Fitting an antibody to a bacterial YCII-related protein

How can one antibody satisfy a surface where greasy side chains lie among both acids and bases? That is the problem posed by this site on a bacterial YCII-related domain-containing protein, whose helices mix leucine and methionine with glutamate beside a strand and loop bearing arginines.

The target sequence is: MFILLLTYTAELAEIEPLMPAHMAWVEAHYHDGTFLISGRLVPRTGGVILARAASRDAVETLVAADPFTEAGVARYDVLEFMPSRTATGFENLLN

The starting antibody Fv is: VH: QVQLVQSGAEVKKPGASVKVSCKAFGYTFTDYGIHWVRQAPGQGLEWVGWIYPENGETNYAQKFQGRVTMTRDTSISTAYMELSRLRSDDTAVYYCAREDERKDAIDIWGQGTMVTVSS VL: DIQMTQSPSSVSASVGDRVTIACRASESIYEALNWYQQRPGKAPQLLIYAASNLQSGVPSRFSGSGSGTDFTLTINSLQPEDFATYYCQQSFLYTHTFGGGTKLEIK

All structures and outcomes here are computed predictions, and none comes from an experiment. Antibody residues are marked HC (heavy chain) or LC (light chain) and numbered sequentially along each chain; unmarked residues are the target's. Each round alters the template, the best design so far.

The first round makes Y to I at HC position 52, N to I at HC 59, F to W at LC 92 and Y to Q at LC 94. HC Y52 rests on P43, HC N59 grazes A13 and E16, LC F92 covers M19, P20 and M23, and LC Y94 meets Y8, L12, E16, R40 and R44. Is this set tolerated? No, predicted affinity is lost. With no reliable pose, the cause stays open.

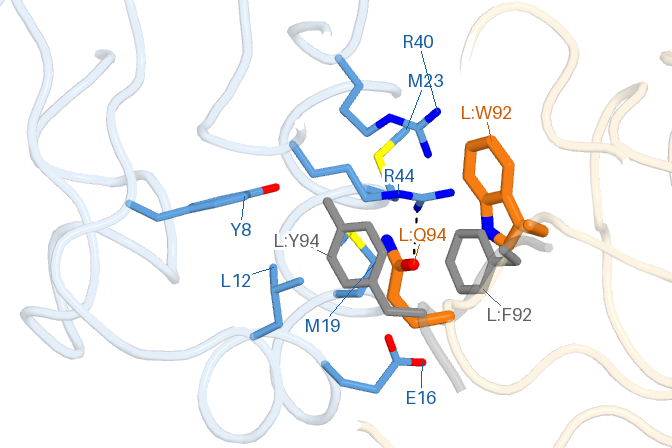
LC Y94Q and F92W are shown near Y8, L12, M19 and M23, with old side chains gray, new ones orange and target residues blue. These views use one predicted model apiece and draw its polar contacts as dashes; the description keeps to bonds found in a majority of the models.

HC E57 touches E11 and L12, HC E99 pairs with R44, LC Y94 hydrogen-bonds to Y8, and LC T95 to E16. Would E to K at HC position 57, E to D at HC 99, Y to F at LC 94 and T to P at LC 95 hurt binding? Yes, they are predicted to hurt. The pose is uncertain, though proline's inability to donate a backbone hydrogen bond may contribute.

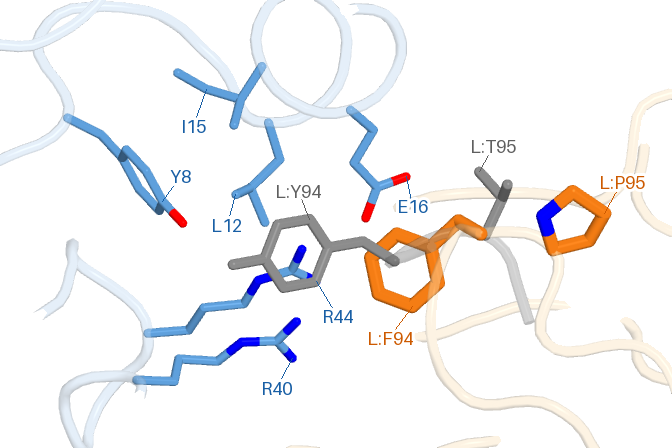
LC Y94F and T95P appear beside Y8, L12 and E16.

LC Y30 lies against M23 and E27. If we swap Y to N at position 30, does the antibody hold on differently? Yes, its modelled hold weakens. No clear pose emerges, but asparagine is probably too short to span those helical residues.

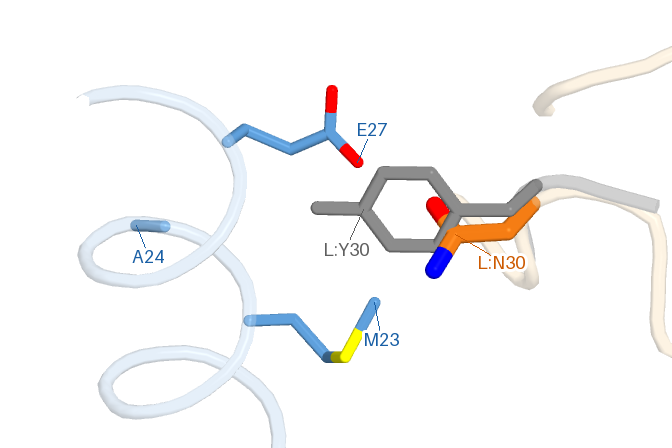
LC Y30N is overlaid on the template's pose near M23, A24 and E27.

HC R102, in CDR-H3, leans on V42. If we make R to N at position 102, do we lose affinity? Yes, predicted affinity falls. The variant cannot be placed reliably; perhaps valine needs the cover of arginine's long hydrocarbon stem.

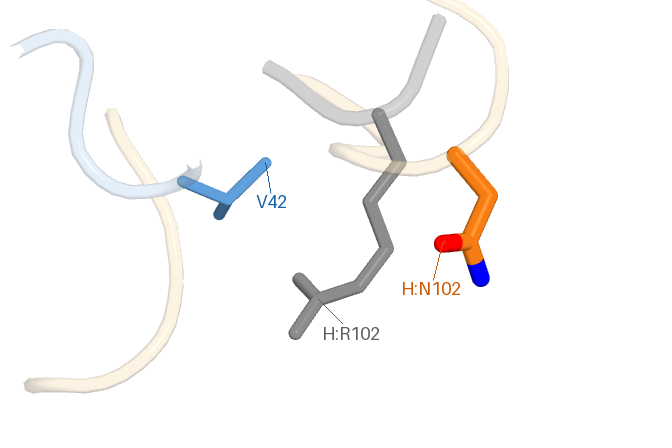
HC R102N is shown with V42.

In CDR-L3, LC S91 brushes R40, LC F92 and LC L93 share M19, and LC Y94 reaches Y8 and L12. Are S to Q at LC position 91, F to W at 92, L to N at 93 and Y to L at 94 tolerated together? No, computed affinity drops. Without a trustworthy structure, contacts cannot explain it.

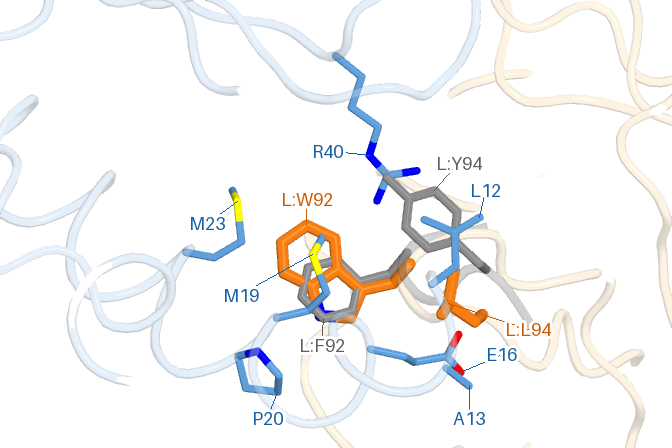
LC Y94L and F92W are overlaid on the template's pose near L12, E16, M19 and M23.

LC Y94 hydrogen-bonds to Y8 and presses against L12, R40 and R44. Would Y to W at position 94 hurt binding? No, it is predicted to help greatly, and this becomes the template. Tryptophan contacts Y8, L12, I15, E16 and R44 and keeps the backbone bond to E16, while the LC F92 backbone gains a bond to R44. The broader ring probably repays the lost hydroxyl. HC W50 and HC E57 give up contacts with L12, but the latter also escapes the like charge of E11.

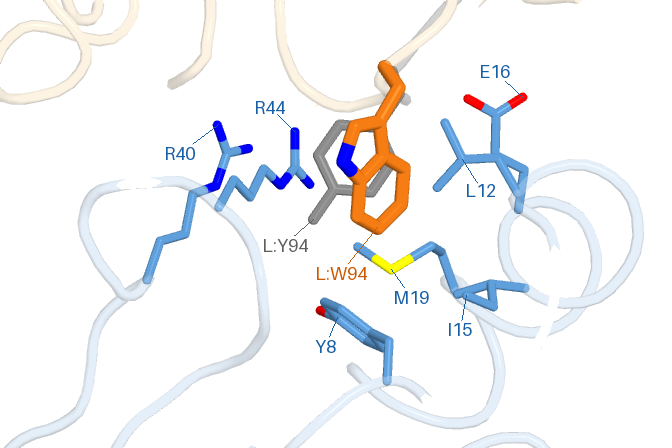
LC Y94W sits among Y8, L12, I15, E16 and R44.

LC Y30 now hydrogen-bonds to E27 besides touching it and M23. Does Y to H at position 30 alter the hold? Yes, the predicted hold loosens. Histidine keeps only M23, presumably lacking the reach for E27.

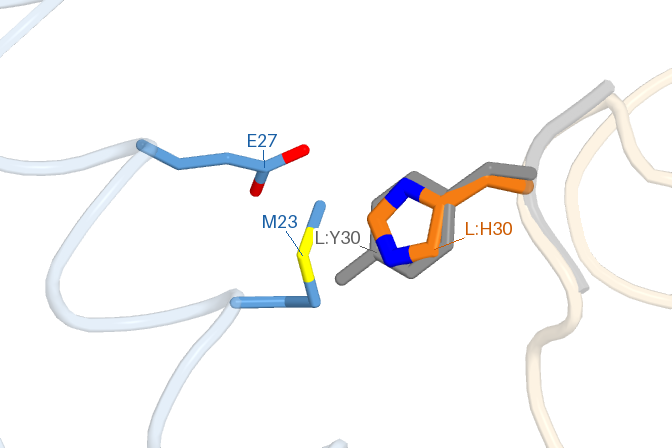
LC Y30H is drawn with M23 and E27.

If we instead make Y to I at LC position 30, replacing that same bridge between M23 and E27, do we lose affinity? Yes, predicted affinity falls sharply. Isoleucine also keeps only M23, and HC N59 slips off L12. Hydrophobic bulk alone seems a poor substitute for a ring with a polar tip.

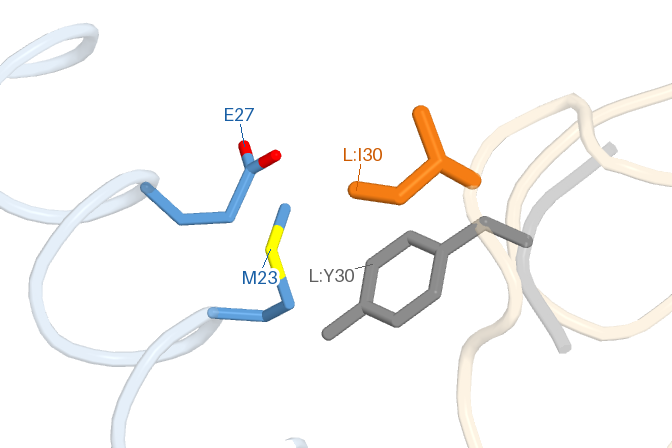
LC Y30I is drawn with M23 and E27.

HC N59 touches L12, HC E101 meets V42 and P43, LC L93 lies on E16 and M19, and LC W94 nestles by Y8 and I15. Are N to V at HC position 59, E to F at HC 101, L to N at LC 93 and W to F at LC 94 tolerated? No, much predicted affinity is lost. There is no dependable pose, and no one change can be blamed.

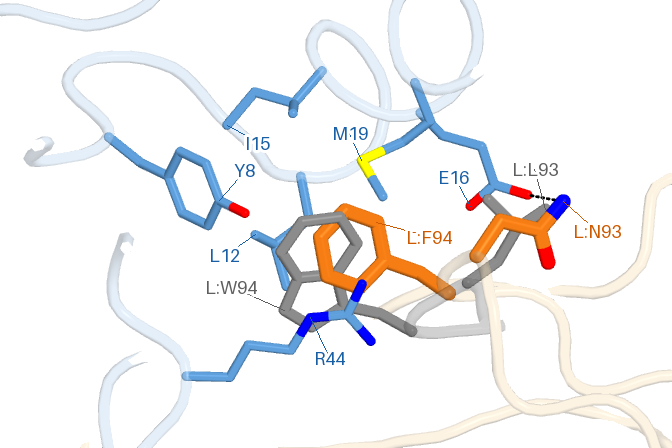
LC W94F and L93N appear near L12, E16 and M19.

HC E101 rests on the loop residues V42 and P43. Would E to H at position 101 hurt binding? No, little effect is expected, and the template stays. Histidine retains V42 alone, suggesting that the negative charge is dispensable in this template.

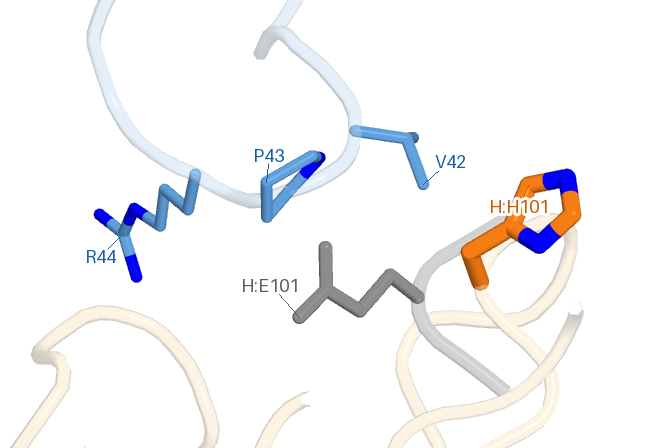
HC E101H is shown beside V42, P43 and R44.

LC A32, in CDR-L1, makes no lasting contact. If we swap A to Y at position 32, does the antibody hold on differently? Yes, it is predicted to hold better, and the change is carried forward. Tyrosine lies against R40, as HC D104 now does. The ring likely fills space that alanine leaves empty, and aromatic faces suit arginine's flat, charged end.

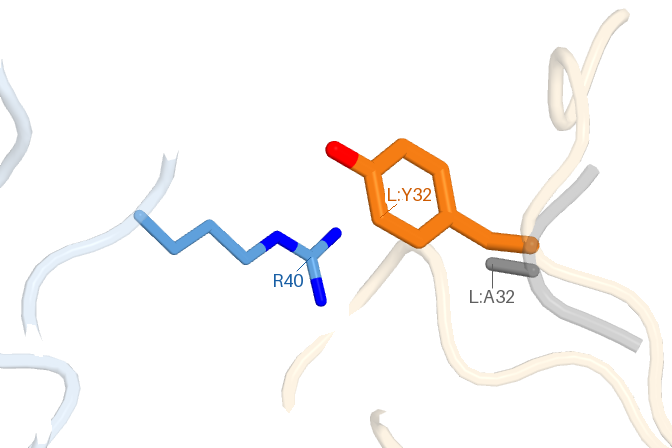
LC A32Y is shown with R40.

LC E27 only skims P20. If we make E to D at position 27, do we lose affinity? No, computed affinity is about the same, and the template stands. Aspartate also skims P20, so the position looks peripheral. LC D1 comes near the like charge of E16 without evident cost.

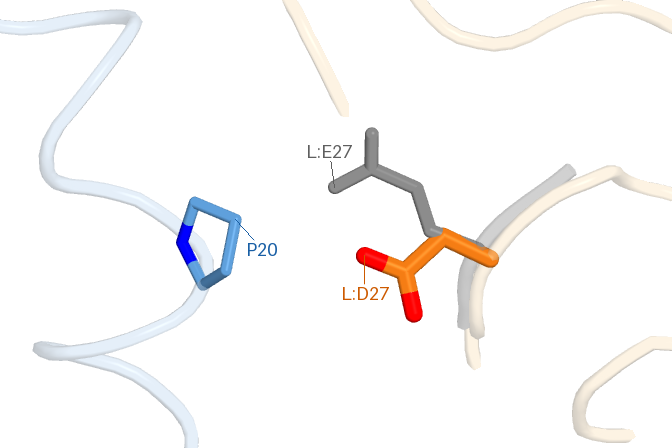
LC E27D is shown with P20.

HC E101 touches P43 and bonds to the R44 backbone, LC Y32 covers R40, LC L93 meets E16 and M19, and LC T95 bonds to E16. Are E to D at HC position 101, Y to A at LC 32, L to G at LC 93 and T to S at LC 95 tolerated? No, predicted affinity plunges. The pose is unresolved, but every side chain shrinks, so lost packing is plausible.

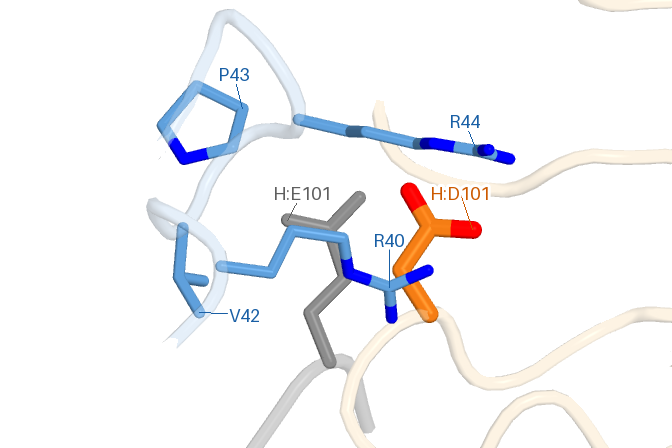
HC E101D appears near R40, V42, P43 and R44.

LC T95 hydrogen-bonds to E16 through both backbone and side chain. Would T to H at position 95 hurt binding? Yes, it is predicted to hurt. Only the backbone bond survives, although LC F92 picks up P20. A small hydroxyl group seems better placed for this carboxylate.

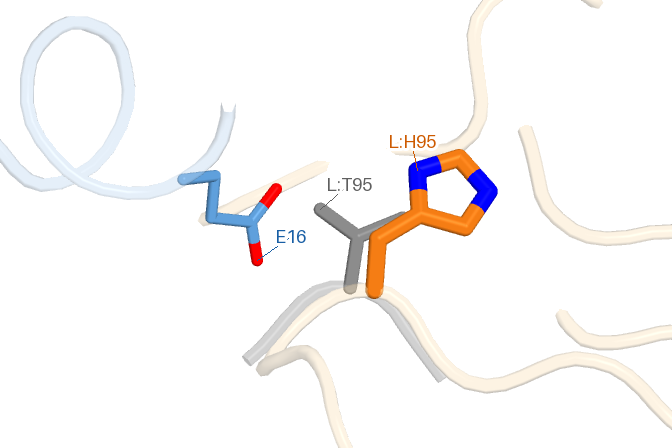
LC T95H is drawn with E16.

HC N59 grazes L12 and E16, LC Y32 covers R40, LC F92 lies on M19 and M23, and LC W94 touches Y8, L12, I15 and their neighbours. Do N to Y at HC position 59, Y to E at LC 32, F to Q at LC 92 and W to M at LC 94 alter the hold? Yes, the modelled hold is far weaker. LC E32 forms a salt bridge with R40, as HC E99 and HC D104 do with R44, but LC Q92 and LC M94 leave the hydrophobic residues, and LC S91 and LC T95 lose backbone bonds. The new charge pairs apparently cannot offset those losses.

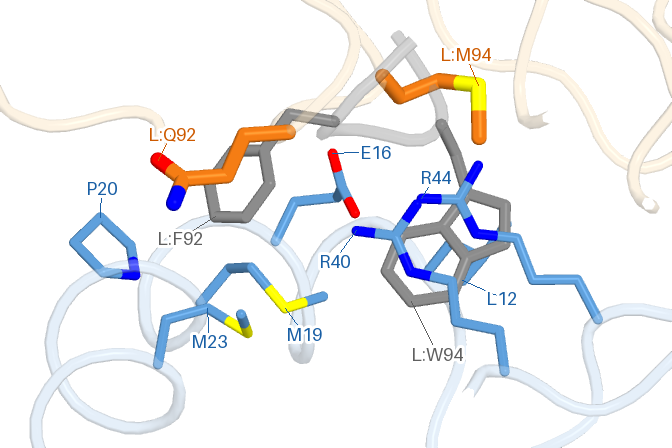
LC W94M and F92Q appear among L12, E16, M19, M23 and R44.

HC G33 and HC I106 have no persistent contacts, LC W94 spreads from Y8 and I15 to R44, and LC T95 bonds to E16. If we make G to Y at HC position 33, I to L at HC 106, W to F at LC 94 and T to S at LC 95, do we lose affinity? No, we gain predicted affinity, and all four enter the template. HC Y33 reaches L12 and R44, LC F94 touches both plus M19, LC S95 keeps the E16 bonds, and HC L106 stays clear. HC W50 and HC E57 regain their L12 contacts, while P43 is uncovered. The added tyrosine may compensate for the smaller LC ring, but no change is tested alone.

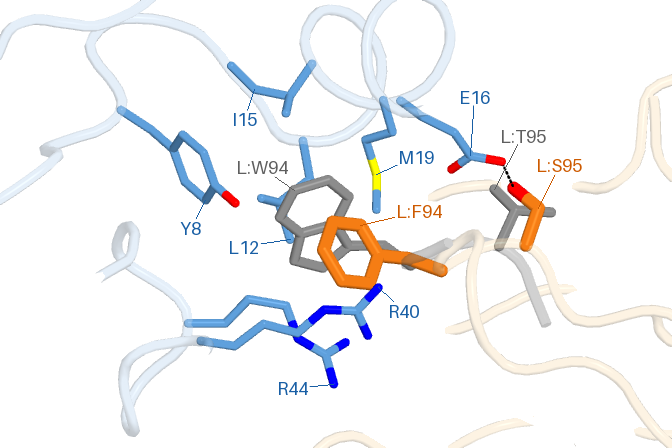
LC W94F and T95S are shown near L12, E16, M19 and R44.

This design is the best overall, with predicted binding far better than the start's. It carries HC Y33, HC L106, LC Y32, LC F94 and LC S95, and its sequence is: VH: QVQLVQSGAEVKKPGASVKVSCKAFGYTFTDYYIHWVRQAPGQGLEWVGWIYPENGETNYAQKFQGRVTMTRDTSISTAYMELSRLRSDDTAVYYCAREDERKDALDIWGQGTMVTVSS VL: DIQMTQSPSSVSASVGDRVTIACRASESIYEYLNWYQQRPGKAPQLLIYAASNLQSGVPSRFSGSGSGTDFTLTINSLQPEDFATYYCQQSFLFSHTFGGGTKLEIK

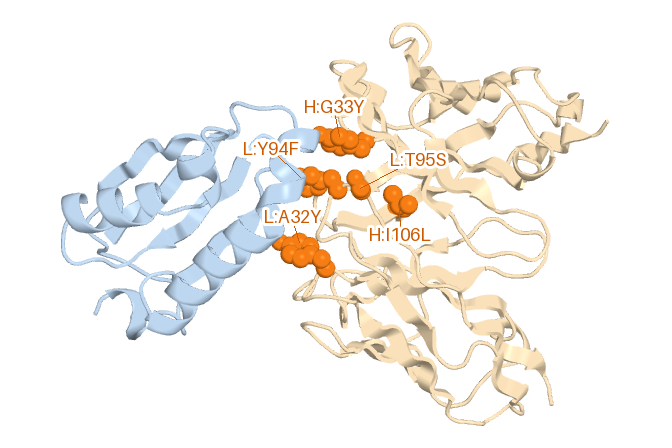
The final complex shows the target pale blue and the antibody pale orange, with side chains that differ from the start as orange spheres.

What does this target want? The predictions favor aromatic cover: tyrosine at LC 30 for M23 and E27, tyrosine at LC 32 for R40, and a ring at LC 94 for L12 and R44, either tryptophan or phenylalanine in a set that includes HC Y33. They also favor a small hydroxyl at LC 95 for E16 and a long side chain at HC 102 for V42. The best model keeps LC F92 and LC L93 on M19, with HC E99 and HC D104 pairing with the arginines, though none is varied alone. LC 27 and HC 101 allow some latitude. The predictions argue against shortening LC Y30 or HC R102, putting histidine at LC 95, or trading aromatic packing for salt bridges.